Q: The target is the sulfur reduction protein DsrE from Archaea, and the site is chemically mixed. Acids (E61, D62, E65, D69) crowd around greasy or aromatic residues (L64, F66, M70), while basic K34, R71 and K97 lie near H73 and Y75. How can one antibody surface satisfy all of that?

A: By placing unlike side chains side by side: positive ones near the acids, negative ones near the bases, and nonpolar ones over the greasy patches. Every structure and binding effect discussed here is computed, not measured in a laboratory.

Q: Here are the sequences, with each chain numbered sequentially and binder residues marked H: or L:.
Target: MKGKEEYIAVVAKDVESQFEALRVALGAVLEEHKSDLYILNHELDFDYMKKICDDCPEEFEDNLEFLTDMRGHLYSNVKENEKYNFTTLSMDEIMKKLKEYNVVIPY
Starting antibody: VH: EVQLVESGGGLVQPGGSLRLSCAASGFTSKRRIVHWVRKAPGKGLEWVARIVPRFDYTRYADSVKGRFTISADTSKNTAYLQMNSLRAEDTAVYYCSRSIGIGQPFLGYWGQGTLVTVSS VL: DIQMTQSPSSLSASVGDRVTITCRASQDIGNDLAWYQEKPGKAPKLLIYSATSLQSGVPSRFSGSRSGTDFTLTISSLQPEDFATYYCQQVWDEPDTFGQGTKVEIK

Folding the sequences together gives this model.
């Protein structure tokens, strides 16, 4: 029985935060919570991820697949992120949706 | 070059067991998430189970929970479905399947299916 | 569980007809809806993903649309090879339920 399931949003507001925000969202699903990832006001930057480590771009792509296969959802207000299957929402829509979560984790 | 091949189907008595295999080839090494879907005679498609092997994360349809176990051997690029306490209503063609891409949990790759018949 | 109510159960149409098949989800599922084609003795084939996106290699006469929780598959000009059973599937939350199917018969 689920006794303490949280509905969690993890929000990345800049390029430096993308990699860890996804990792935190994935970790929350593995702990039996519902967790969604929001990428706000920037495109995913795989060149920046490569600066973190040589395999980090590939790890990020794998973690996106894992999150969605565990029914986490991907949102952004930047249309260009649709090529990675993010759902594009306006900032107004995002602000409404963020009120529906038990916990919002900003990065 | 992408290929999924199911095997292990056959005729079994009610209460019996079977183990299905799903061998994958041509996929990138990091994309090992596997689904099982079945189609019973005269019925529609039914999602059965999913595994994310990296995390040993498994999920099952209620109709099979407690009787079926999904597992994976990443060294052989193969997933398994252990089916115990089989019932007549488990008779179906069983497909393994994988998602089409990153962030896209839609089933784009399918094997040919393997028939399981549960009959006295 | 999320219920997917698909209609009609079957239909007969002539080559060249416009065919419309619908699915209704029992709750909001965003765009997490796929359409599959199944022919006897063959594995299902993905036609439409993310509610409206055409899968590579699928003829452009197939299209998908969404209005709230109502999803539609349209075949703009039915061809003889389109004789098949069509299924919707939601992938918003477990279990990944399918609609009951729509059998399309060519007259």
């Amino acid at each position: 029985m689920k006794g303490k399931e949280e509905y969690i949003a993890v929000v990345a507001k800049d390029v430096e935060s993308q990699f860890e925000a996804l990792r935190v969202a994935l970790g929350a699903v593995l702990e039996e919570h519902k967790s969604d990832l929001y990428i706000l006001n920037h495109e995913l930057d795989f060149d920046y991820m490569k600066k973190i480590c040589d395999d980090c771009p590939e790890e990020f792509e794998d973690n996106l697949e894992f999150l969605t296969d565990m029914r986490g959802h991907l949102y952004s207000n930047v249309k260009e992120n649709e090529k990675y299957n993010f759902t594009t929402l306006s900032m107004d829509e995002i602000m409404k949706k963020l009120k529906e979560y038990n916990v919002v984790i900003p990065y | 070059e992408v290929q999924l091949v199911e095997s292990g189907g056959g005729l079994v008595q009610p209460g019996g067991s079977l183990r299905l295999s799903c061998a994958a080839s041509g996929f990138t090494s990091k994309r090992r998430i596997v689904h099982w879907v079945r189609k019973a005679p005269g019925k529609g498609l039914e999602w059965v189970a999913r595994i994310v092997p990296r995390f040993d994360y498994t999920r099952y349809a209620d109709s099979v929970k407690g009787r079926f176990t999904i597992s994976a051997d990443t060294s052989k690029n193969t997933a398994y479905l252990q089916m115990n306490s089989l019932r007549a209503e488990d008779t179906a063609v069983y497909y393994c399947s994988r998602s089409i891409g990153i962030g896209q949990p839609f089933l784009g790759y399918w094997g040919q299916g393997t028939l399981v018949t549960v009959s006295s | 569980d999320i219920q997917m109510t698909q209609s009609p159960s079957s239909l007969s149409a002539s080559v060249g007809d416009r065919v419309t098949i619908t699915c209704r989800a029992s709750q909001d599922i965003g765009n997490d809806l796929a359409w599959y084609q199944e022919k006897p003795g063959k594995a299902p084939k993905l036609l439409i993903y993310s509610a409206t996106s055409l899968q590579s290699g699928v003829p452009s006469r197939f299209s998908g649309s969404r209005s709230g929780t109502d999803f539609t598959l349209t075949i703009s000009s039915l061809q003889p090879e389109d004789f098949a059973t069509y299924y919707c599937q939601q992938v918003w939350d477990e279990p990944d339920t399918f609609g009951q199917g729509t059998k399309v018969e060519i007259k």

Q: In the first step, H:K30N, H:I33K and H:I102H go in together. Compared with the starting design, is predicted binding improved?

A: No, it is predicted to be on a par, so the starting design remains the current lead. H:K30 loses its packing on target E58. H:I33 gives up F66, but K33 forms salt bridges with E65 and D69. H:I102 loses L64 and its backbone hydrogen bond to N85, while H102 hydrogen-bonds to E61. The new polar contacts may offset the lost ones.

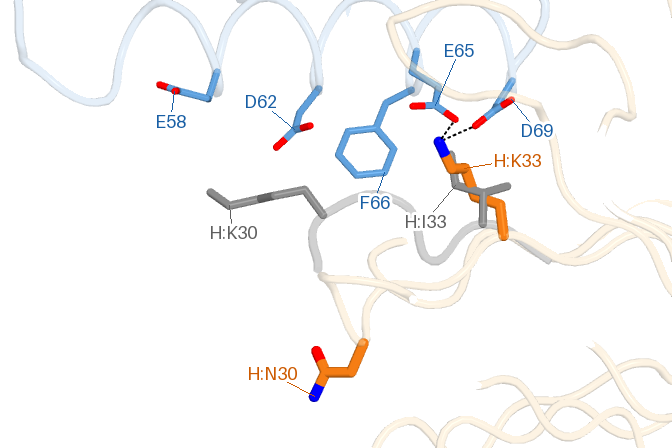
H:I33K and H:K30N near target E58, D62, E65, F66 and D69, with old side chains gray, new ones orange and target residues blue. Each close-up shows one of several predicted models, with close polar atoms joined by dashes; the text goes by what most predictions agree on, which may be fewer bonds.

Q: Would H:I33Y with H:G103Q disrupt predicted binding?

A: Yes, binding is predicted to be disrupted, and the lead is unchanged. In the lead, H:I33 packs against target E65, F66 and D69, and H:G103 lies lightly against a pocket that includes L64, T68 and N85. The model gives no reliable position for either new residue, so the contacts cannot explain the loss. Both side chains are larger, and crowding is one possibility.

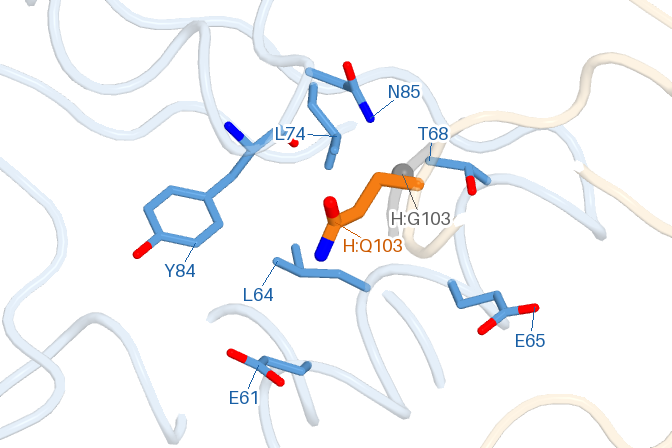
H:G103Q and the surrounding target residues E61, L64, E65, T68, L74, Y84 and N85.

Q: Does pairing H:V52A with H:G101L make a better or a worse binder, by prediction?

A: Neither; it is predicted to stay comparable and is not carried forward. In CDR-H2, A52 still packs on target F66 as V52 does. In CDR-H3, L101 gains packing on N85, where G101 has no steady contact. Even a small nonpolar side chain seems enough to cover F66.

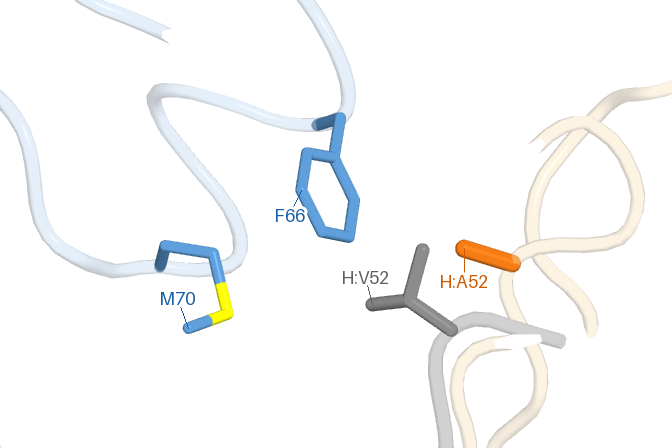
H:V52A beside target F66 and M70.

Q: If L:V91A is tried alone, what outcome do you anticipate?

A: Essentially no change is predicted, and the current lead stays. The backbone of L:V91 hydrogen-bonds to target R71, and that bond disappears with A91. The salt bridge from L:D93 to K34 goes too. The contacts don't show why losing both costs so little.

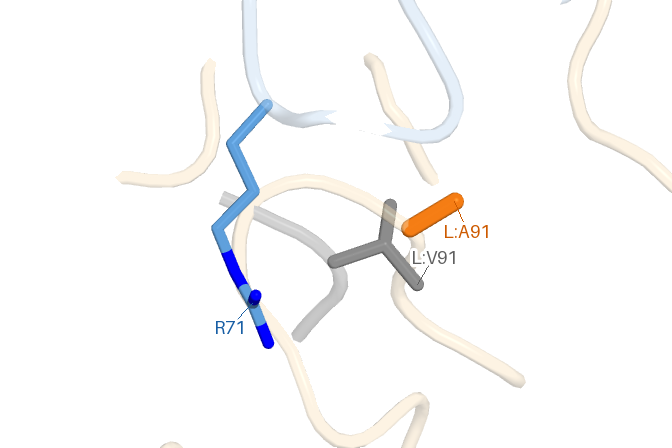
L:V91A beside target R71.

Q: What is the predicted outcome of H:V52T, also alone?

A: No meaningful shift, so V52 stays in the lead. T52 keeps the packing on target F66, and H:R32 newly packs on E65. Threonine is close to valine in size, which may be why the swap is tolerated.

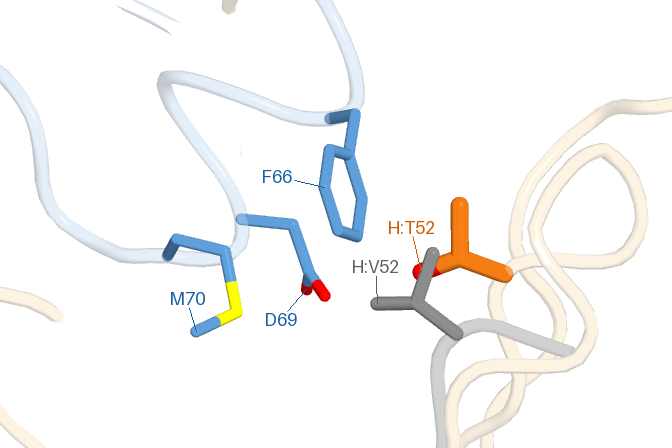
H:V52T near target F66, D69 and M70.

Q: Say what H:R54H and H:R59K, both in CDR-H2, do together to the predicted interaction.

A: They are predicted to tighten it, and both mutations enter the current lead. H:R54 only grazes target N63, whereas H54 packs on F66. H:R59 has no steady contact, whereas K59 forms a salt bridge with E32. An aromatic ring over F66 and a positive charge near E32 both make chemical sense, but the pair doesn't show which matters more.

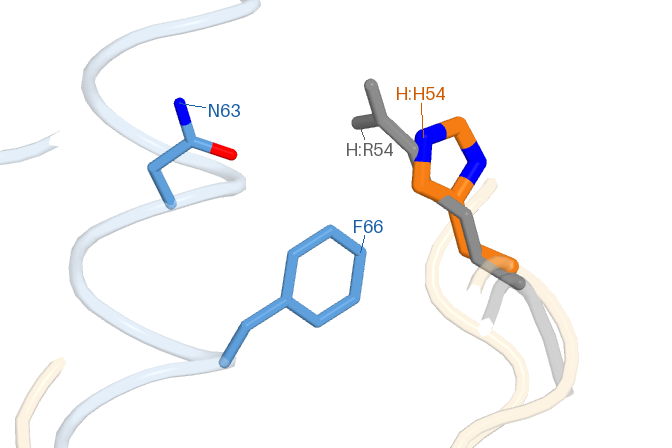
H:R54H near target N63 and F66.

Q: Next is H:I102K, in CDR-H3. Has predicted binding improved over the current lead?

A: No, it is predicted to be level, and I102 stays. K102 keeps the backbone hydrogen bond to target N85 but loses the side-chain packing on E61 and L64. H:I33 also loses F66, while H:R31 gains a salt bridge with D69. That new charge pairing may compensate for the lost packing.

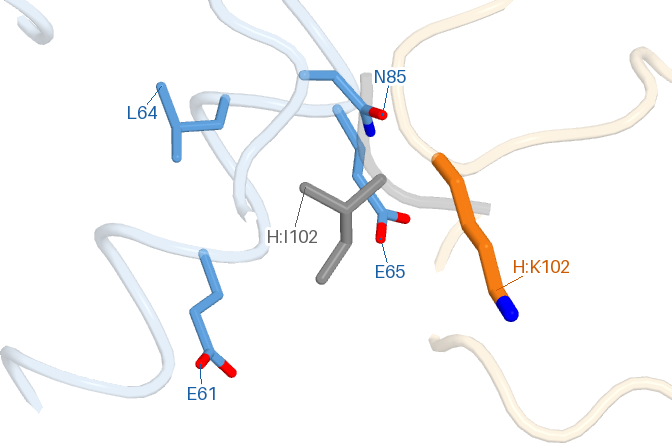
H:I102K near target E61, L64, E65 and N85.

Q: Would L:G30E, in CDR-L1, disrupt predicted binding?

A: No, it is predicted to enhance binding, and E30 joins the lead. G30 makes no steady contact. E30 hydrogen-bonds to and packs on target Y75, and forms a salt bridge with K97. As this is a single mutation, the predicted gain belongs to it, probably because a negative side chain suits this basic corner.

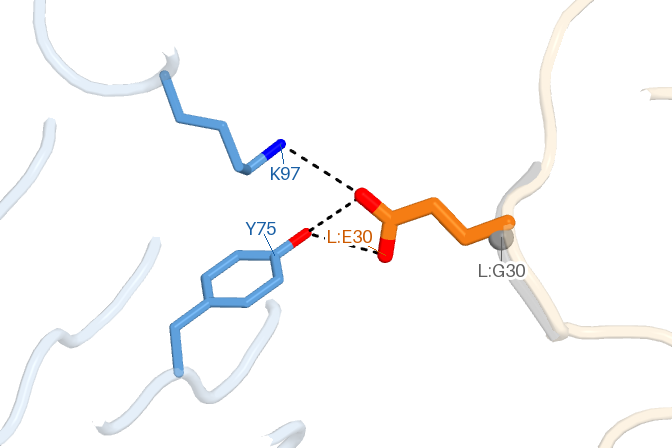
L:G30E with target Y75 and K97.

Q: Does H:R31K turn the lead into a better or a worse binder, by prediction?

A: Neither; it is predicted to remain comparable, so R31 stays. R31 forms salt bridges with target D62 and E65 and packs on both, as well as on F66. K31 keeps the D62 bridge and the packing on D62 and F66, while H:R98 picks up a salt bridge with E65. Keeping the positive charge probably keeps most of the value.

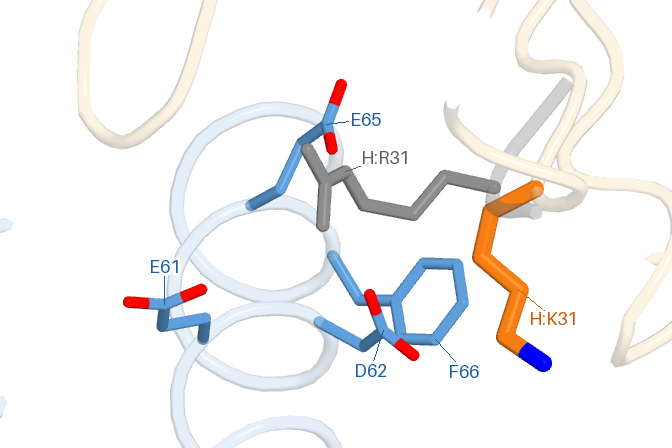
H:R31K facing target E61, D62, E65 and F66.

Q: If H:Q104K and L:D93S go in together, what do you anticipate?

A: Essentially no change is predicted, and neither is carried forward. K104 still packs on target N85 but loses Q104's hydrogen bond to it. S93 gives up D93's salt bridge with K34 and merely grazes R71. Elsewhere, H:I102 packs on E65 and the backbone of L:W92 hydrogen-bonds to K34, which may make up the difference.

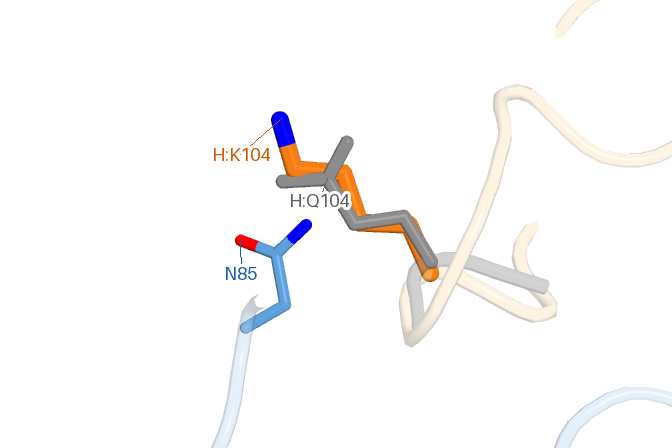
H:Q104K beside target N85.

Q: What is the predicted outcome of combining H:P105F, L:D93A and L:D96E?

A: A large reduction, so the lead stands. F105 packs on target R71, where P105 lightly touches T68, D69 and R71. A93 loses the K34 salt bridge, though E96 retains D96's bridge to R71. H:R31 loses its contacts with D62 and E65, and L:E30 ends up near the like-charged E100. That repulsion may contribute, but the three mutations cannot be separated.

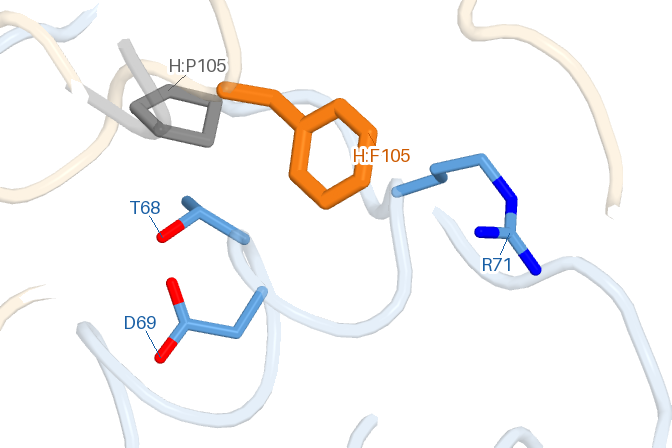
H:P105F near target T68, D69 and R71.

Q: Say what H:I102P, L:D93S and L:E94L do to the predicted interaction.

A: Nothing notable; it is predicted to hold, and the lead is unchanged. P102 keeps the packing on target E61 and L64 but loses the backbone hydrogen bond to N85. S93 again lacks the K34 bridge, and L94 packs on M70 as well as R71. H:R31 loses D62 and E65, while H:R32 forms salt bridges with E61, D62 and E65. One arginine may be covering for the other.

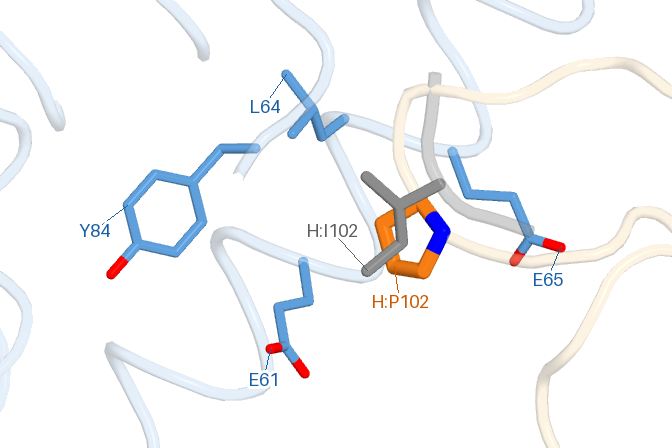
H:I102P near target E61, L64, E65 and Y84.

Q: With H:I33V and H:K59R together, is predicted binding improved over the current lead?

A: Yes, it is predicted to improve, and both are kept, which returns position 59 to its starting arginine. V33 packs on target D69 but no longer on F66. K59 has no steady contact in the lead's latest model, while R59 forms a salt bridge with E32. H:R32 also bridges E65 as H:R31 lets go of D62 and E65. The added charge pairing may help, though credit can't be divided.

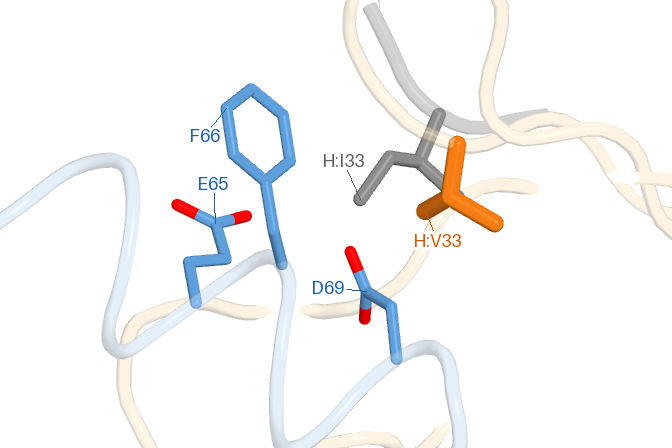
H:I33V near target E65, F66 and D69.

Q: Would H:I100L, H:L107M and L:D93S together disrupt predicted binding?

A: No, they are predicted to enhance it, and all three join the lead. The contacts don't explain why. Positions 100 and 107 have no steady target contact before or after. S93 swaps a salt bridge with K34 for light touches on K34 and R71, and H:Q104 loses its hydrogen bond to N85.

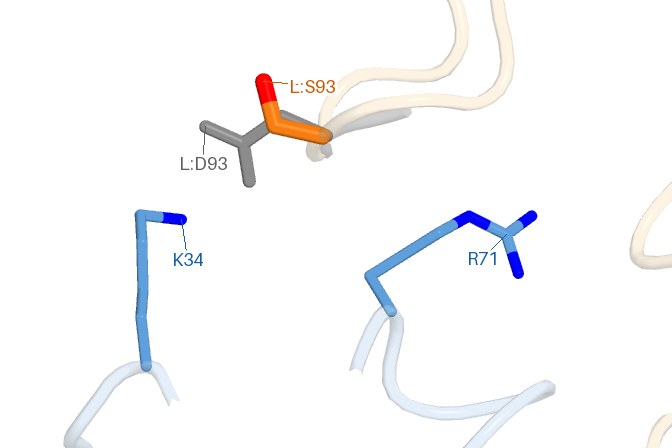
L:D93S near target K34 and R71.

Q: Does L:D96H, alone, make a better or a worse binder, by prediction?

A: A far worse one, so D96 stays. D96 forms a salt bridge with target R71, while H96 makes no steady contact. The backbone bond from L:V91 to R71 and L:E30's packing on Y75 vanish too, despite a new salt bridge between H:R59 and E32. Losing the negative charge opposite R71 is the likely reason.

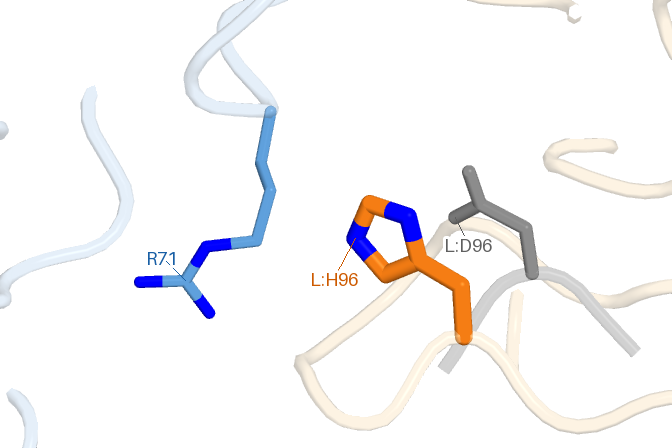
L:D96H beside target R71.

Q: If H:R31T, H:R50T and H:G103D go in together, what do you anticipate?

A: A decline is predicted, and none is kept. R31 only skims target F66 in this lead, and T31 has no steady contact. T50 loses R50's hydrogen bond to the backbone of D69. The backbone bond at position 103 moves from T68 to N85, and H:I102 loses its packing on E61, L64 and E65. Removing two positive charges beside an acidic surface may hurt, but the mutations aren't separated.

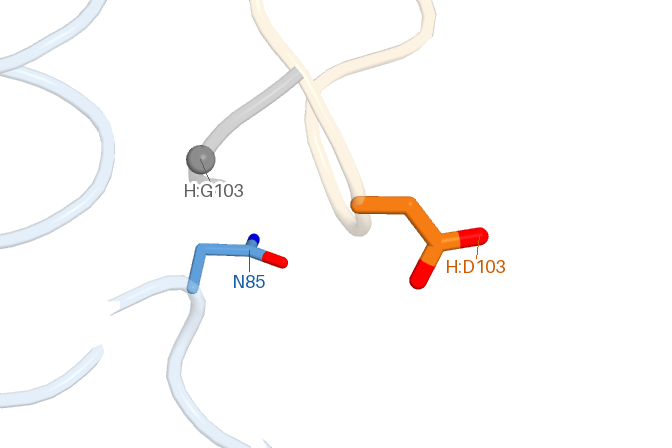
H:G103D near target N85, with the old binder laid onto the new pose.

Q: What is the predicted outcome of H:R32Y with H:P105Y?

A: A large reduction, and the lead stands. R32 forms salt bridges with target D62 and E65 and packs on E65 and F66, while P105 packs on T68. Neither tyrosine has a trustworthy modelled position, so no new contacts can be described. Tyrosine cannot supply arginine's positive charge, which may be part of the problem.

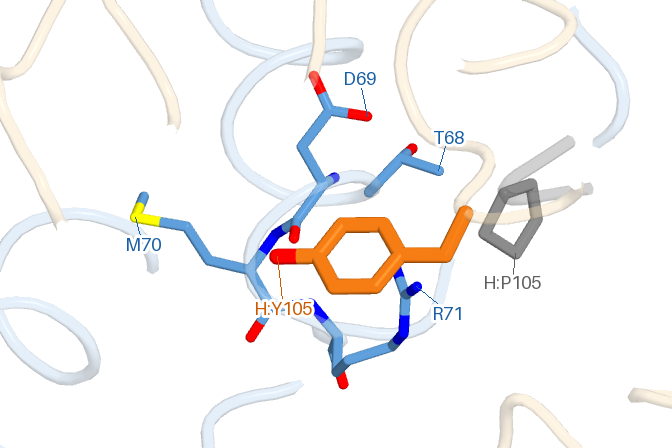
H:P105Y near target T68, D69, M70 and R71, with the variant laid onto the earlier design's pose.

Q: Say what H:R59Y, H:I102L and H:P105V do to the predicted interaction.

A: They are predicted to loosen it, and none is carried forward. Y59 grazes target M70 instead of E32. L102 keeps L64, E65 and the backbone bond to N85 but loses E61. V105 only brushes T68 and R71, where P105 packs on T68. L:E30 also loses its hydrogen bond to and packing on Y75, which may matter, though no single mutation can be blamed.

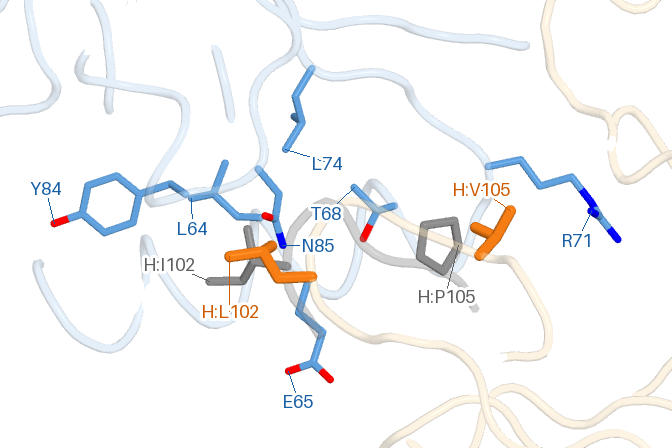
H:I102L and H:P105V near target L64, E65, T68, R71, L74, Y84 and N85.

Q: Which design is the overall best, then?

A: The lead carrying H:I33V, H:R54H, H:I100L, H:L107M, L:G30E and L:D93S, with R59 as at the start. It is predicted to bind far better than the starting antibody.
Final antibody: VH: EVQLVESGGGLVQPGGSLRLSCAASGFTSKRRVVHWVRKAPGKGLEWVARIVPHFDYTRYADSVKGRFTISADTSKNTAYLQMNSLRAEDTAVYYCSRSLGIGQPFMGYWGQGTLVTVSS VL: DIQMTQSPSSLSASVGDRVTITCRASQDIENDLAWYQEKPGKAPKLLIYSATSLQSGVPSRFSGSRSGTDFTLTISSLQPEDFATYYCQQVWSEPDTFGQGTKVEIK

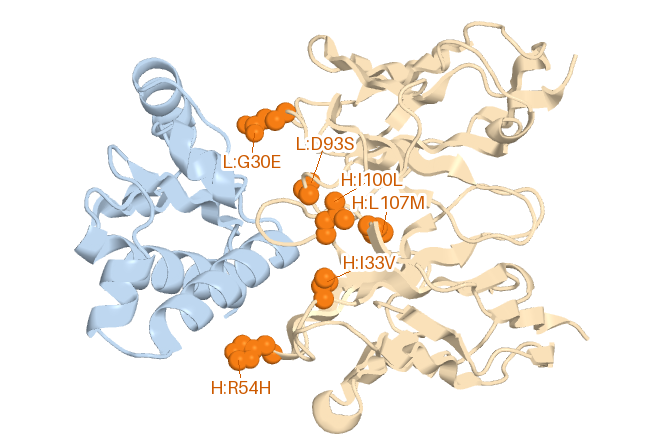
The whole final complex, with the target pale blue, the binder pale orange and the side chains that differ from the start as orange spheres.

Q: What does this target want from a binder?

A: The predictions favor a negative side chain at L:30, facing Y75 and K97, and aspartate at L:96, facing R71; single mutations support both. Against the acids, they favor positive charge at H:31 and H:32. Lysine serves at 31, but the losses with T31 and Y32 come in combinations. Arginine at H:50 is also best kept, with the same doubt.

Over F66, H:52 accepts valine, alanine or threonine, and histidine at H:54 looks favorable. H:59 does best with lysine or arginine near E32. At H:33, valine appears in a gain and tyrosine in a loss, so a modest size seems safer. At H:102, histidine, lysine and proline are all tolerated in their contexts.

The predictions advise against replacing proline at H:105 or glycine at H:103: every such trial declines, though always alongside other mutations. L:D93's salt bridge with K34 looks dispensable, since serine is tolerated or better in every combination tried. The lesson is to judge a contact by what its loss costs, not by how strong it looks.